Q: The target is the RlpA-like protein double-psi beta-barrel domain-containing protein from Botryobasidium botryosum FD-172 SS1.

Target: MFSYLLTLVSLSFTSLVAAQIVKTGTLTSYGPQLTNITCGGSCVNNYGWIAVSQANIDDYPCGTIVRVWDPANTVSVVVPICDTCTTCANDDFEANPDVVARIGYVGASTVPGAHWDI

Starting minibinder: QINFSKSDKEIYDLIDMIIDIFLKKNSKDARKELINIIKSFQKLVKASDEEERKKKLKEFEKLFKEYGLSPDKLEQILKILSQ

A: All structures and binding changes here are computed predictions, not measurements.

Q: The first variant is Tyr12→His + Asp16→Ile + Asp20→Glu + Arg31→Met. Binder Tyr12 rests on target Asn45, Tyr47, Val78, Val79 and Pro80, both aspartates form salt bridges with target Arg67, and Arg31 meets target Ile118. Can I order it without losing binding?

A: No, predicted binding drops sharply, with no reliable pose. Shrinking the ring and removing a charge may both hurt.

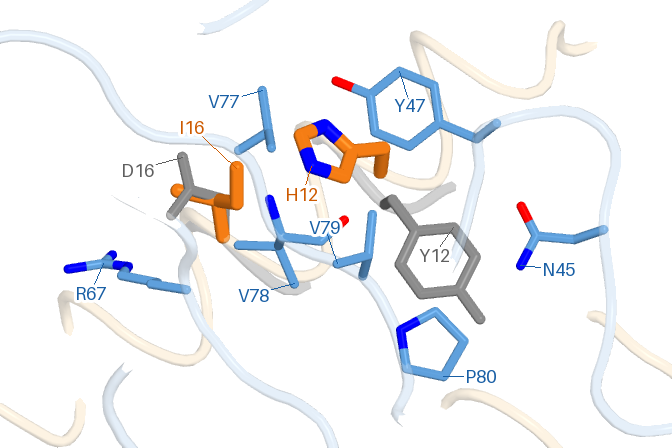
Tyr12→His + Asp16→Ile overlaid on the earlier pose, with old side chains gray, new ones orange, and target residues, including Tyr47, Arg67 and Val78, blue. The close-ups each come from a single predicted structure, whose polar contacts are dashed; the text follows the consensus of the predictions, so the two can differ.

Q: Lys9→Arg + Ile15→Val + Arg31→Tyr changes residues touching target Tyr47, Val78 and Ile118, respectively. Is binding preserved?

A: No, it is predicted to fall greatly. The placement is uncertain, so contacts cannot explain why.

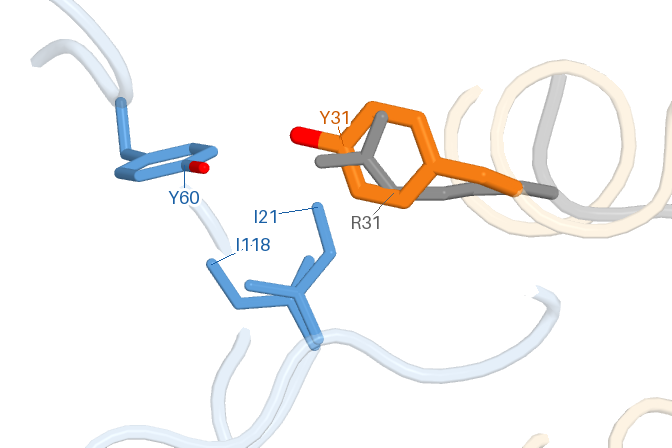
Arg31→Tyr beside target Ile21, Tyr60 and Ile118.

Q: In Tyr12→Arg + Asp13→Gln + Ile19→Phe + Asp20→Glu, the original Asp13 grazes target Tyr47, and Ile19 lies against target Arg67 and Val78. Is this a worse binder than the start?

A: Yes, it is modelled as far worse, without a dependable pose. Losing the tyrosine's broad contact is one possible cause.

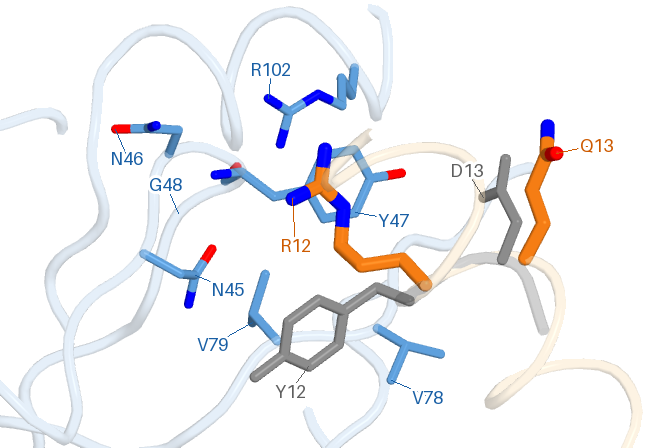
Tyr12→Arg + Asp13→Gln on the earlier pose, near target Asn45 and Tyr47.

Q: Binder Leu23 brushes target Gln20 and Arg67. How does Tyr12→Val + Asp16→Tyr + Ile19→Asp + Leu23→Ser look?

A: Very poor in prediction, with no settled pose. The first helix plausibly loses both hydrophobic packing and a salt bridge.

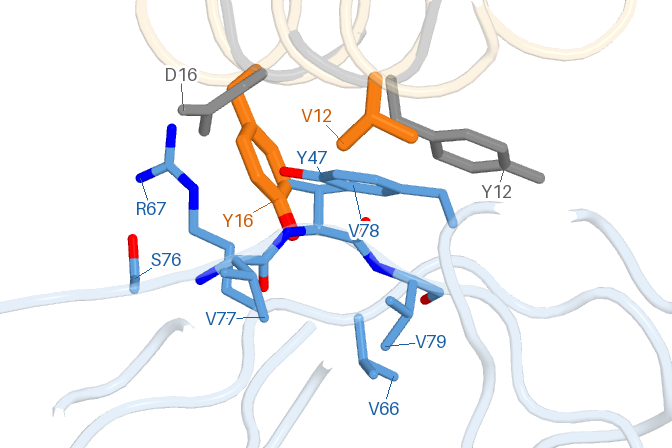
Asp16→Tyr + Tyr12→Val on the earlier pose, near target Tyr47, Arg67 and Val78.

Q: Gln42→Met alters a second-helix residue that just reaches target Ile65. Better, worse or the same?

A: Predicted binding is worse. No trustworthy pose emerges to explain it.

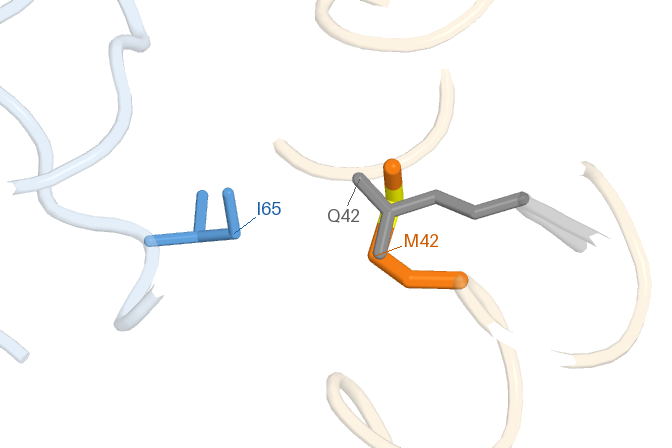
Gln42→Met beside target Ile65.

Q: Binder Asp8 touches target Asn45, Asn46 and Tyr47, hydrogen-bonding to the Asn46 backbone. Is binding worse or better with Asp8→Glu + Tyr12→Val + Ile19→Val + Leu23→His?

A: Much worse, the model predicts, and the docking is unclear. The valines may be too small to cover the same surface.

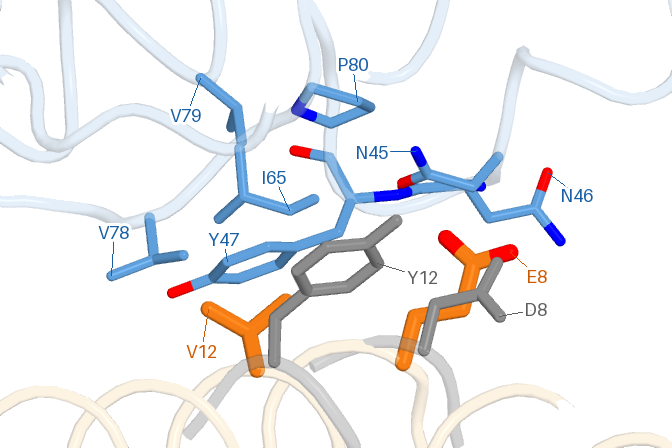
Tyr12→Val + Asp8→Glu on the earlier pose, near target Asn45, Asn46 and Tyr47.

Q: Asp20→Trp replaces a partner of target Arg67. Can I order it safely?

A: No, expect a large loss of binding. No firm pose appears, and neutral tryptophan cannot form the salt bridge, suggesting that the charge matters.

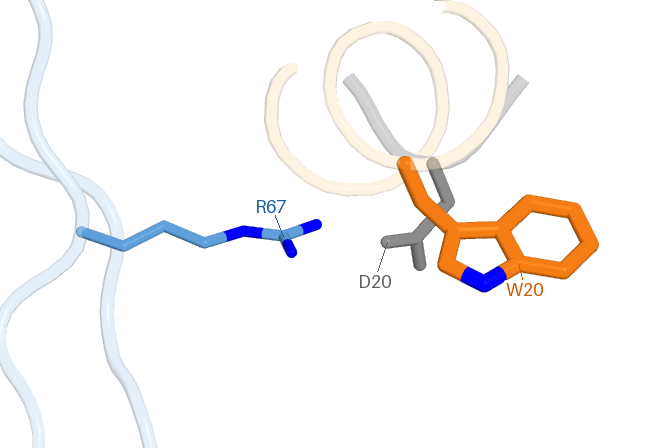
Asp20→Trp on the earlier pose, near target Arg67.

Q: Asp8→Leu + Tyr12→Glu + Ser27→Ala + Gln42→Asn includes Ser27, a binder loop residue without steady target contact. Does binding survive?

A: It is greatly reduced in the prediction, with no clear pose. Losing Asp8's hydrogen bond and Tyr12's ring could both contribute.

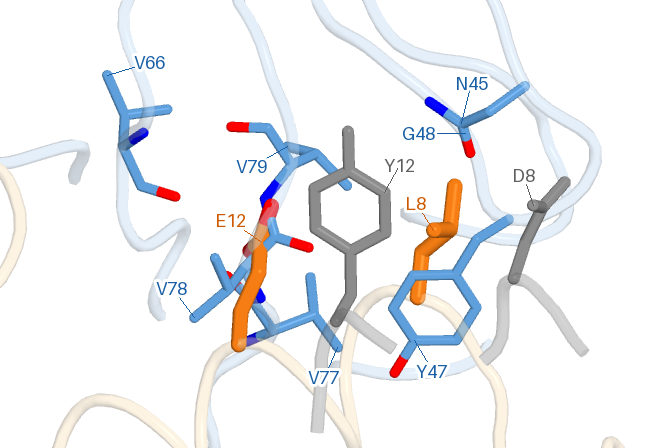
Tyr12→Glu + Asp8→Leu on the earlier pose, near target Asn45, Tyr47 and Val78.

Q: Tyr12→Arg alone replaces the ring lying between the target's Tyr47 loop and Val78 strand. Is the binder worse for it?

A: Yes, computed binding is far worse, and the pose is unreliable. A flexible, charged chain probably substitutes poorly for a flat ring on this largely nonpolar patch.

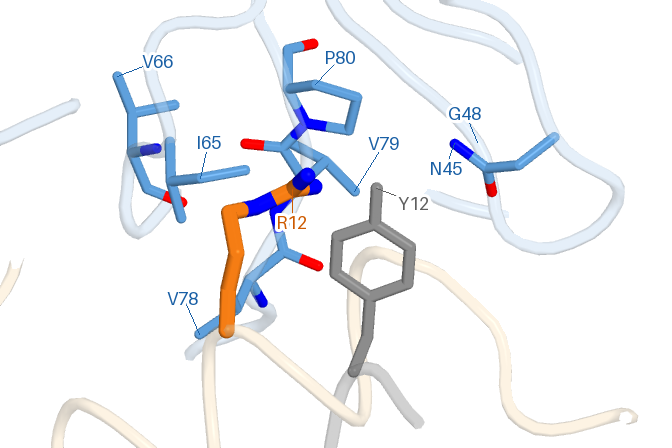
Tyr12→Arg on the earlier pose, near target Asn45, Val78 and Pro80.

Q: How does Ile19→Phe look alone, where isoleucine contacts target Arg67 and Val78?

A: Promising: predicted binding improves greatly, and this becomes the working design. Phe19 keeps both contacts and adds target Ile65, Val66 and Ile118, apparently filling a hydrophobic patch more completely. Binder Arg31 also gains a salt bridge to target Asp117 and binder Ile35 reaches Ile118, while Asp8 stops packing against target Asn46.

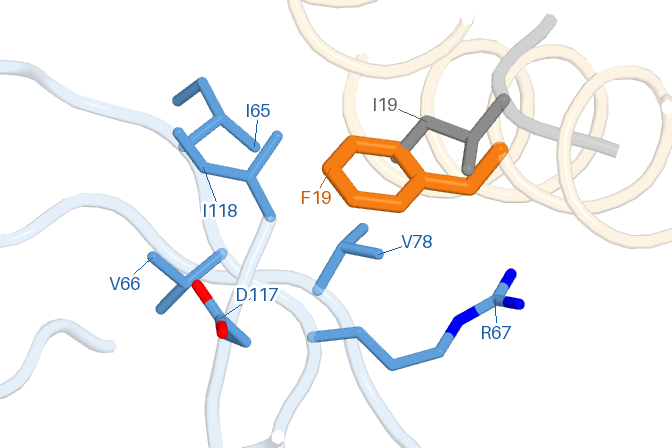
Ile19→Phe among target Ile65, Val66, Arg67, Val78 and Ile118.

Q: Asp13→Gly + Ile15→Leu + Gln42→Met changes Ile15, which sits on target Val78, and two light contacts with target Tyr47 and Ile65. Better, worse or the same?

A: Better in prediction, and all three carry forward. Gly13 has no steady contact, while Leu15 and Met42 both pack against target Ile65, possibly extending the hydrophobic patch. Met42 alone was unfavorable earlier, so either its context matters or the other mutations outweigh it.

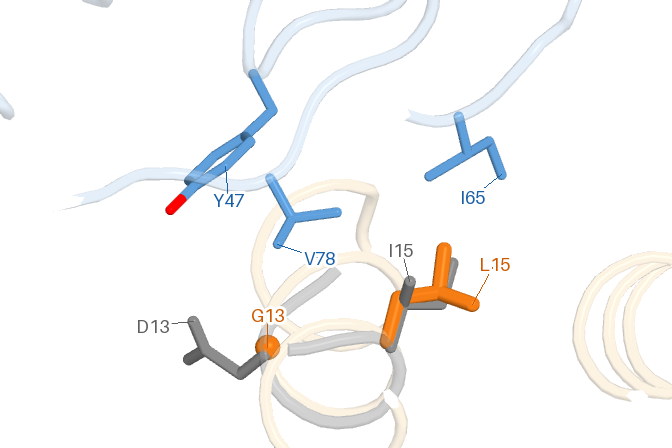
Ile15→Leu + Asp13→Gly near target Tyr47, Ile65 and Val78.

Q: Binder Ile38, like Phe19, touches target Ile65. Is binding worse or better with Asp8→Arg + Phe19→Trp + Ile38→Met?

A: Far worse as modelled, with no convincing pose. Tryptophan may be too bulky, though its effect is not isolated.

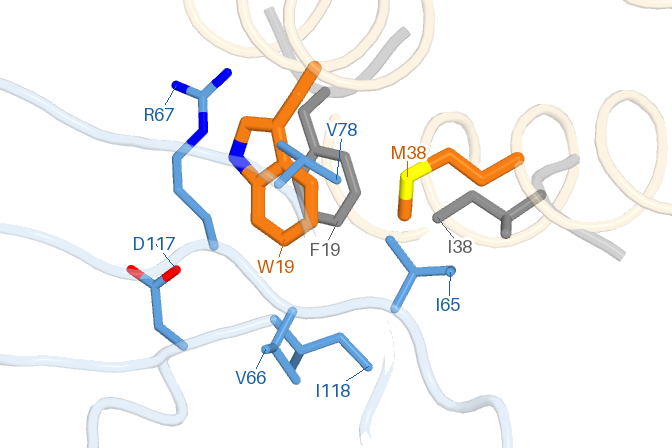
Phe19→Trp + Ile38→Met near target Ile65, Arg67 and Ile118.

Q: Binder Asp16 pairs with target Arg67, which Leu23 skims. Arg31 bonds to target Tyr60 and Asp117, and Ile35 meets target Ile118. Can I order Asp16→Glu + Leu23→Arg + Arg31→His + Ile35→Ala without worry?

A: No, predicted binding falls steeply. Glu16 loses the bonds to Arg67. Arg23 reaches target Trp69 and Asp117 but puts positive charge beside Arg67. His31 trades its bonds for one to the Ile118 backbone, and binder positions 34 and 35 lose Ile118. Poorer charge pairing and packing probably outweigh the gains.

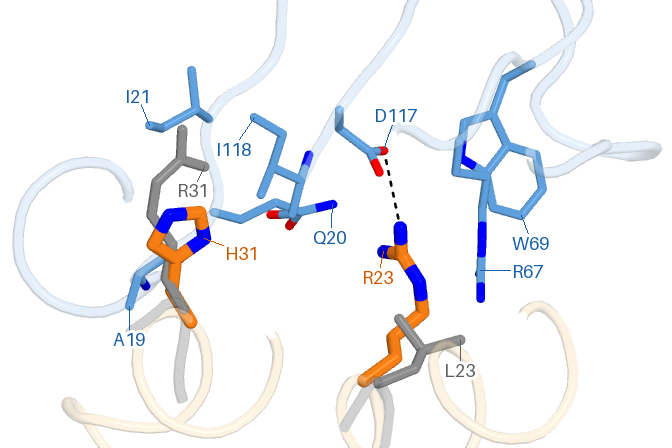
Arg31→His + Leu23→Arg near target Arg67, Trp69, Asp117 and Ile118.

Q: Lys9→Leu + Tyr12→Gln + Asp20→Trp + Ile35→Met alters contacts with target Tyr47, Arg67 and Ile118, among others. Is binding preserved?

A: No, a large reduction is predicted, and the pose is unresolved. That fits the earlier single mutations at positions 12 and 20.

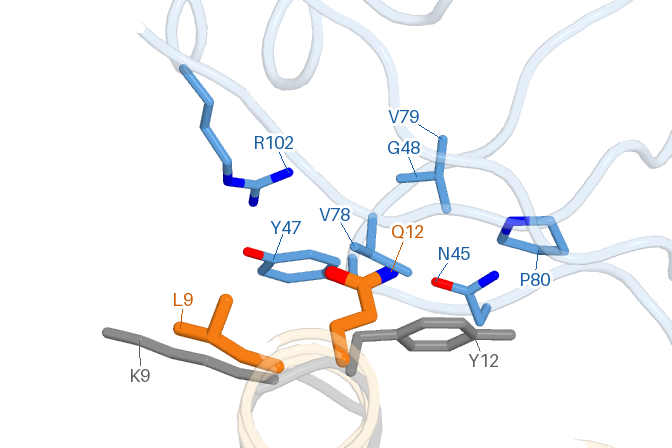
Tyr12→Gln + Lys9→Leu on the earlier pose, near target Tyr47, Val78 and Pro80.

Q: Asp16→Glu + Phe19→Met + Met42→Gly replaces residues covering target Arg67 and Ile65. Is it worse than the working design?

A: Yes, it is expected to bind far worse, and it finds no secure placement. Removing the ring and Met42's side chain plausibly thins the hydrophobic contact.

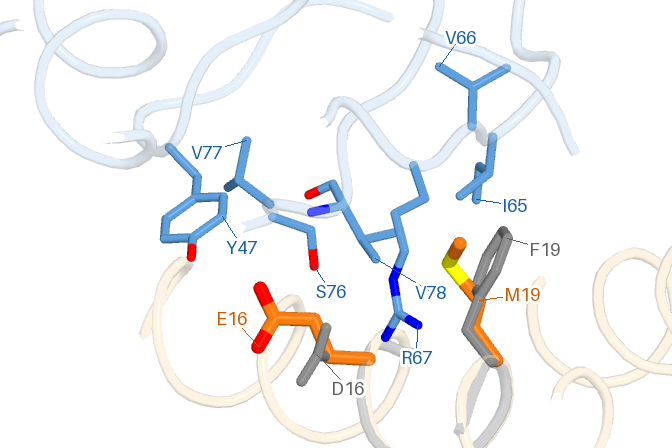
Phe19→Met + Asp16→Glu on the earlier pose, near target Ile65, Arg67 and Val78.

Q: Binder Lys9 touches target Tyr47 and Ile38 touches target Ile65, while Lys56 and Ser70 lack steady contacts. How does Lys9→Glu + Ile38→Thr + Lys56→Arg + Ser70→Asp look?

A: Promising: computed binding improves, and all four join the working design. Glu9 and Thr38 keep the same partners, and the other two remain off the interface. Binder Tyr12 picks up target Asn45 but loses Ile65 and Val78. These contacts do not clearly explain the gain.

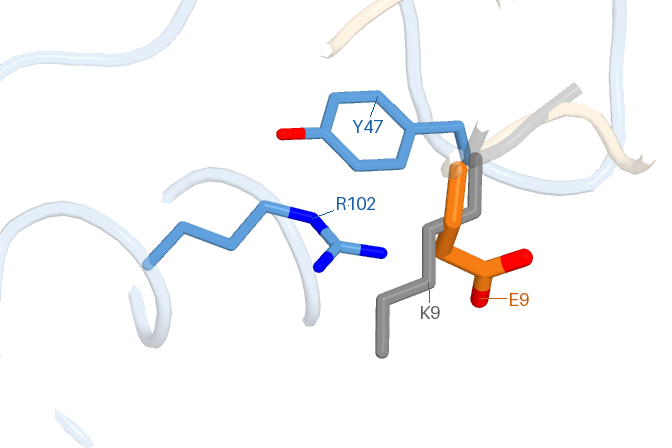
Lys9→Glu near target Tyr47 and Arg102.

Q: Binder Phe19 and Ile35 share target Ile118, while Leu63 and Asp70 make no lasting contact. Is Phe19→Ile + Ile35→Lys + Leu63→Lys + Asp70→Ser better, worse or the same?

A: Much worse by prediction, with an uncertain pose. Giving up the ring and placing a charge by Ile118 are plausible causes.

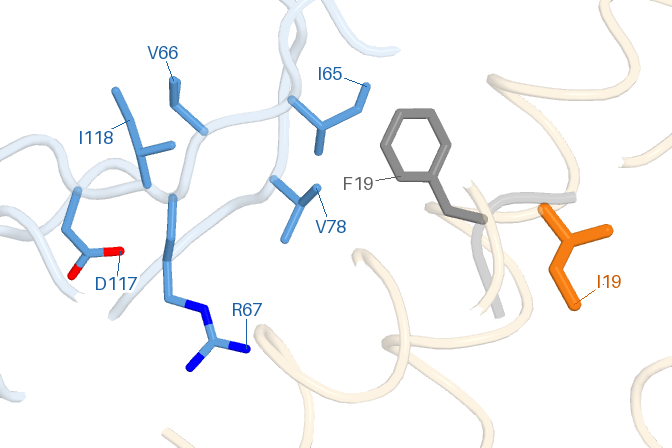
Phe19→Ile among target Ile65, Arg67, Val78 and Ile118.

Q: Binder Leu23 now grazes target Gln20, and loop residues Asn26 and Asp49 have no steady partner. Is binding worse or better with Phe19→Ile + Leu23→Glu + Asn26→Pro + Asp49→Asn?

A: Far worse in the model, without a reliable pose. Losing Phe19 is again a likely contributor.

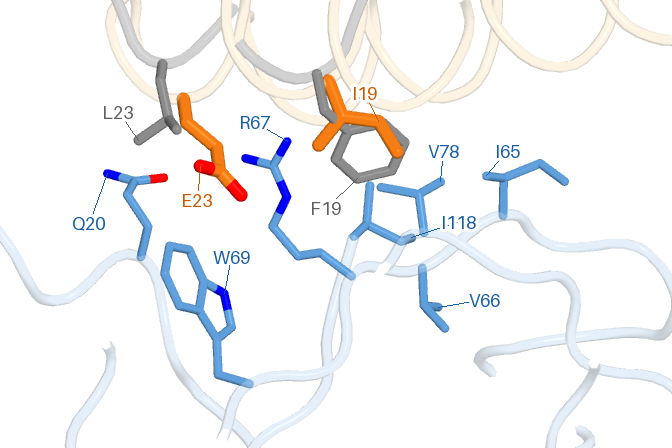
Phe19→Ile + Leu23→Glu on the earlier pose, near target Gln20, Ile65 and Arg67.

Q: Binder Lys46 hydrogen-bonds to the target Ser42 backbone, Arg53 has no steady contact, and Tyr12 and Asp16 still meet target Tyr47 and Arg67, respectively. Can I order Tyr12→Ile + Asp16→Gln + Lys46→Glu + Arg53→Lys without losing binding?

A: No, predicted binding drops heavily. The binder sits differently: Ile12 touches only Tyr47, Gln16 leaves Arg67 for target Asn45 and Tyr47, and Glu46 loses the hydrogen bond. Removing several anchors probably lets it shift.

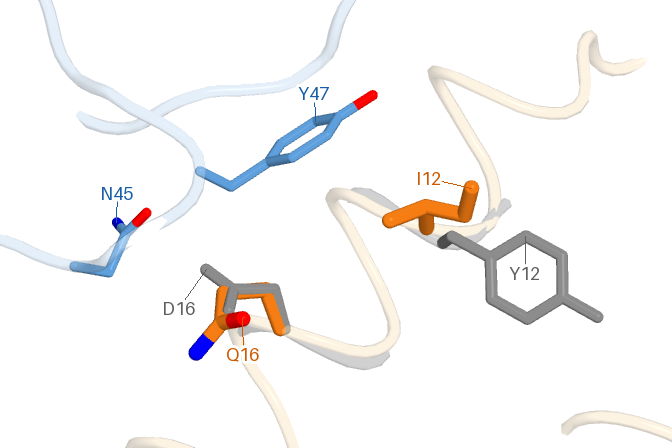
Tyr12→Ile + Asp16→Gln near target Asn45 and Tyr47, with the old binder laid onto the new pose.

Q: Which design is best overall?

A: The working design, with Lys9→Glu + Asp13→Gly + Ile15→Leu + Ile19→Phe + Ile38→Thr + Gln42→Met + Lys56→Arg + Ser70→Asp. It is predicted to bind far better than the start, through a confidently modelled interface.

Final sequence: QINFSKSDEEIYGLLDMIFDIFLKKNSKDARKELINITKSFMKLVKASDEEERKKRLKEFEKLFKEYGLDPDKLEQILKILSQ

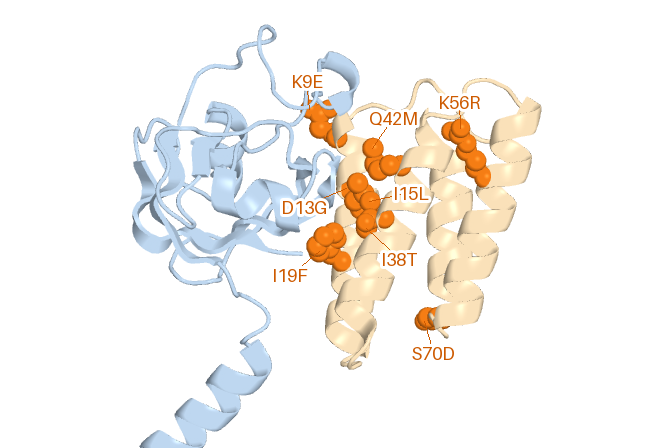
The final complex, with the target pale blue, the binder pale orange, and side chains that differ from the start as orange spheres.

Q: What does this target want from a binder?

A: The predictions favor two aromatic anchors on the binder's first helix: Phe19 against target Ile65, Val66, Arg67, Val78 and Ile118, and Tyr12 against target Asn45, Tyr47, Val79 and Pro80. They also favor aspartates at 16 and 20 paired with target Arg67. Single mutations support positions 12, 19 and 20, while the evidence for 16 comes from combinations.

Less firmly, they favor binder Leu15, Thr38 and Met42 around target Ile65, hydrophobic Leu34 and Ile35 on target Ile118, Arg31 pairing with target Asp117, and Asp8 bonding to the target Asn46 backbone. They argue against replacing either ring, removing the aspartates, or putting positive charge beside Arg67.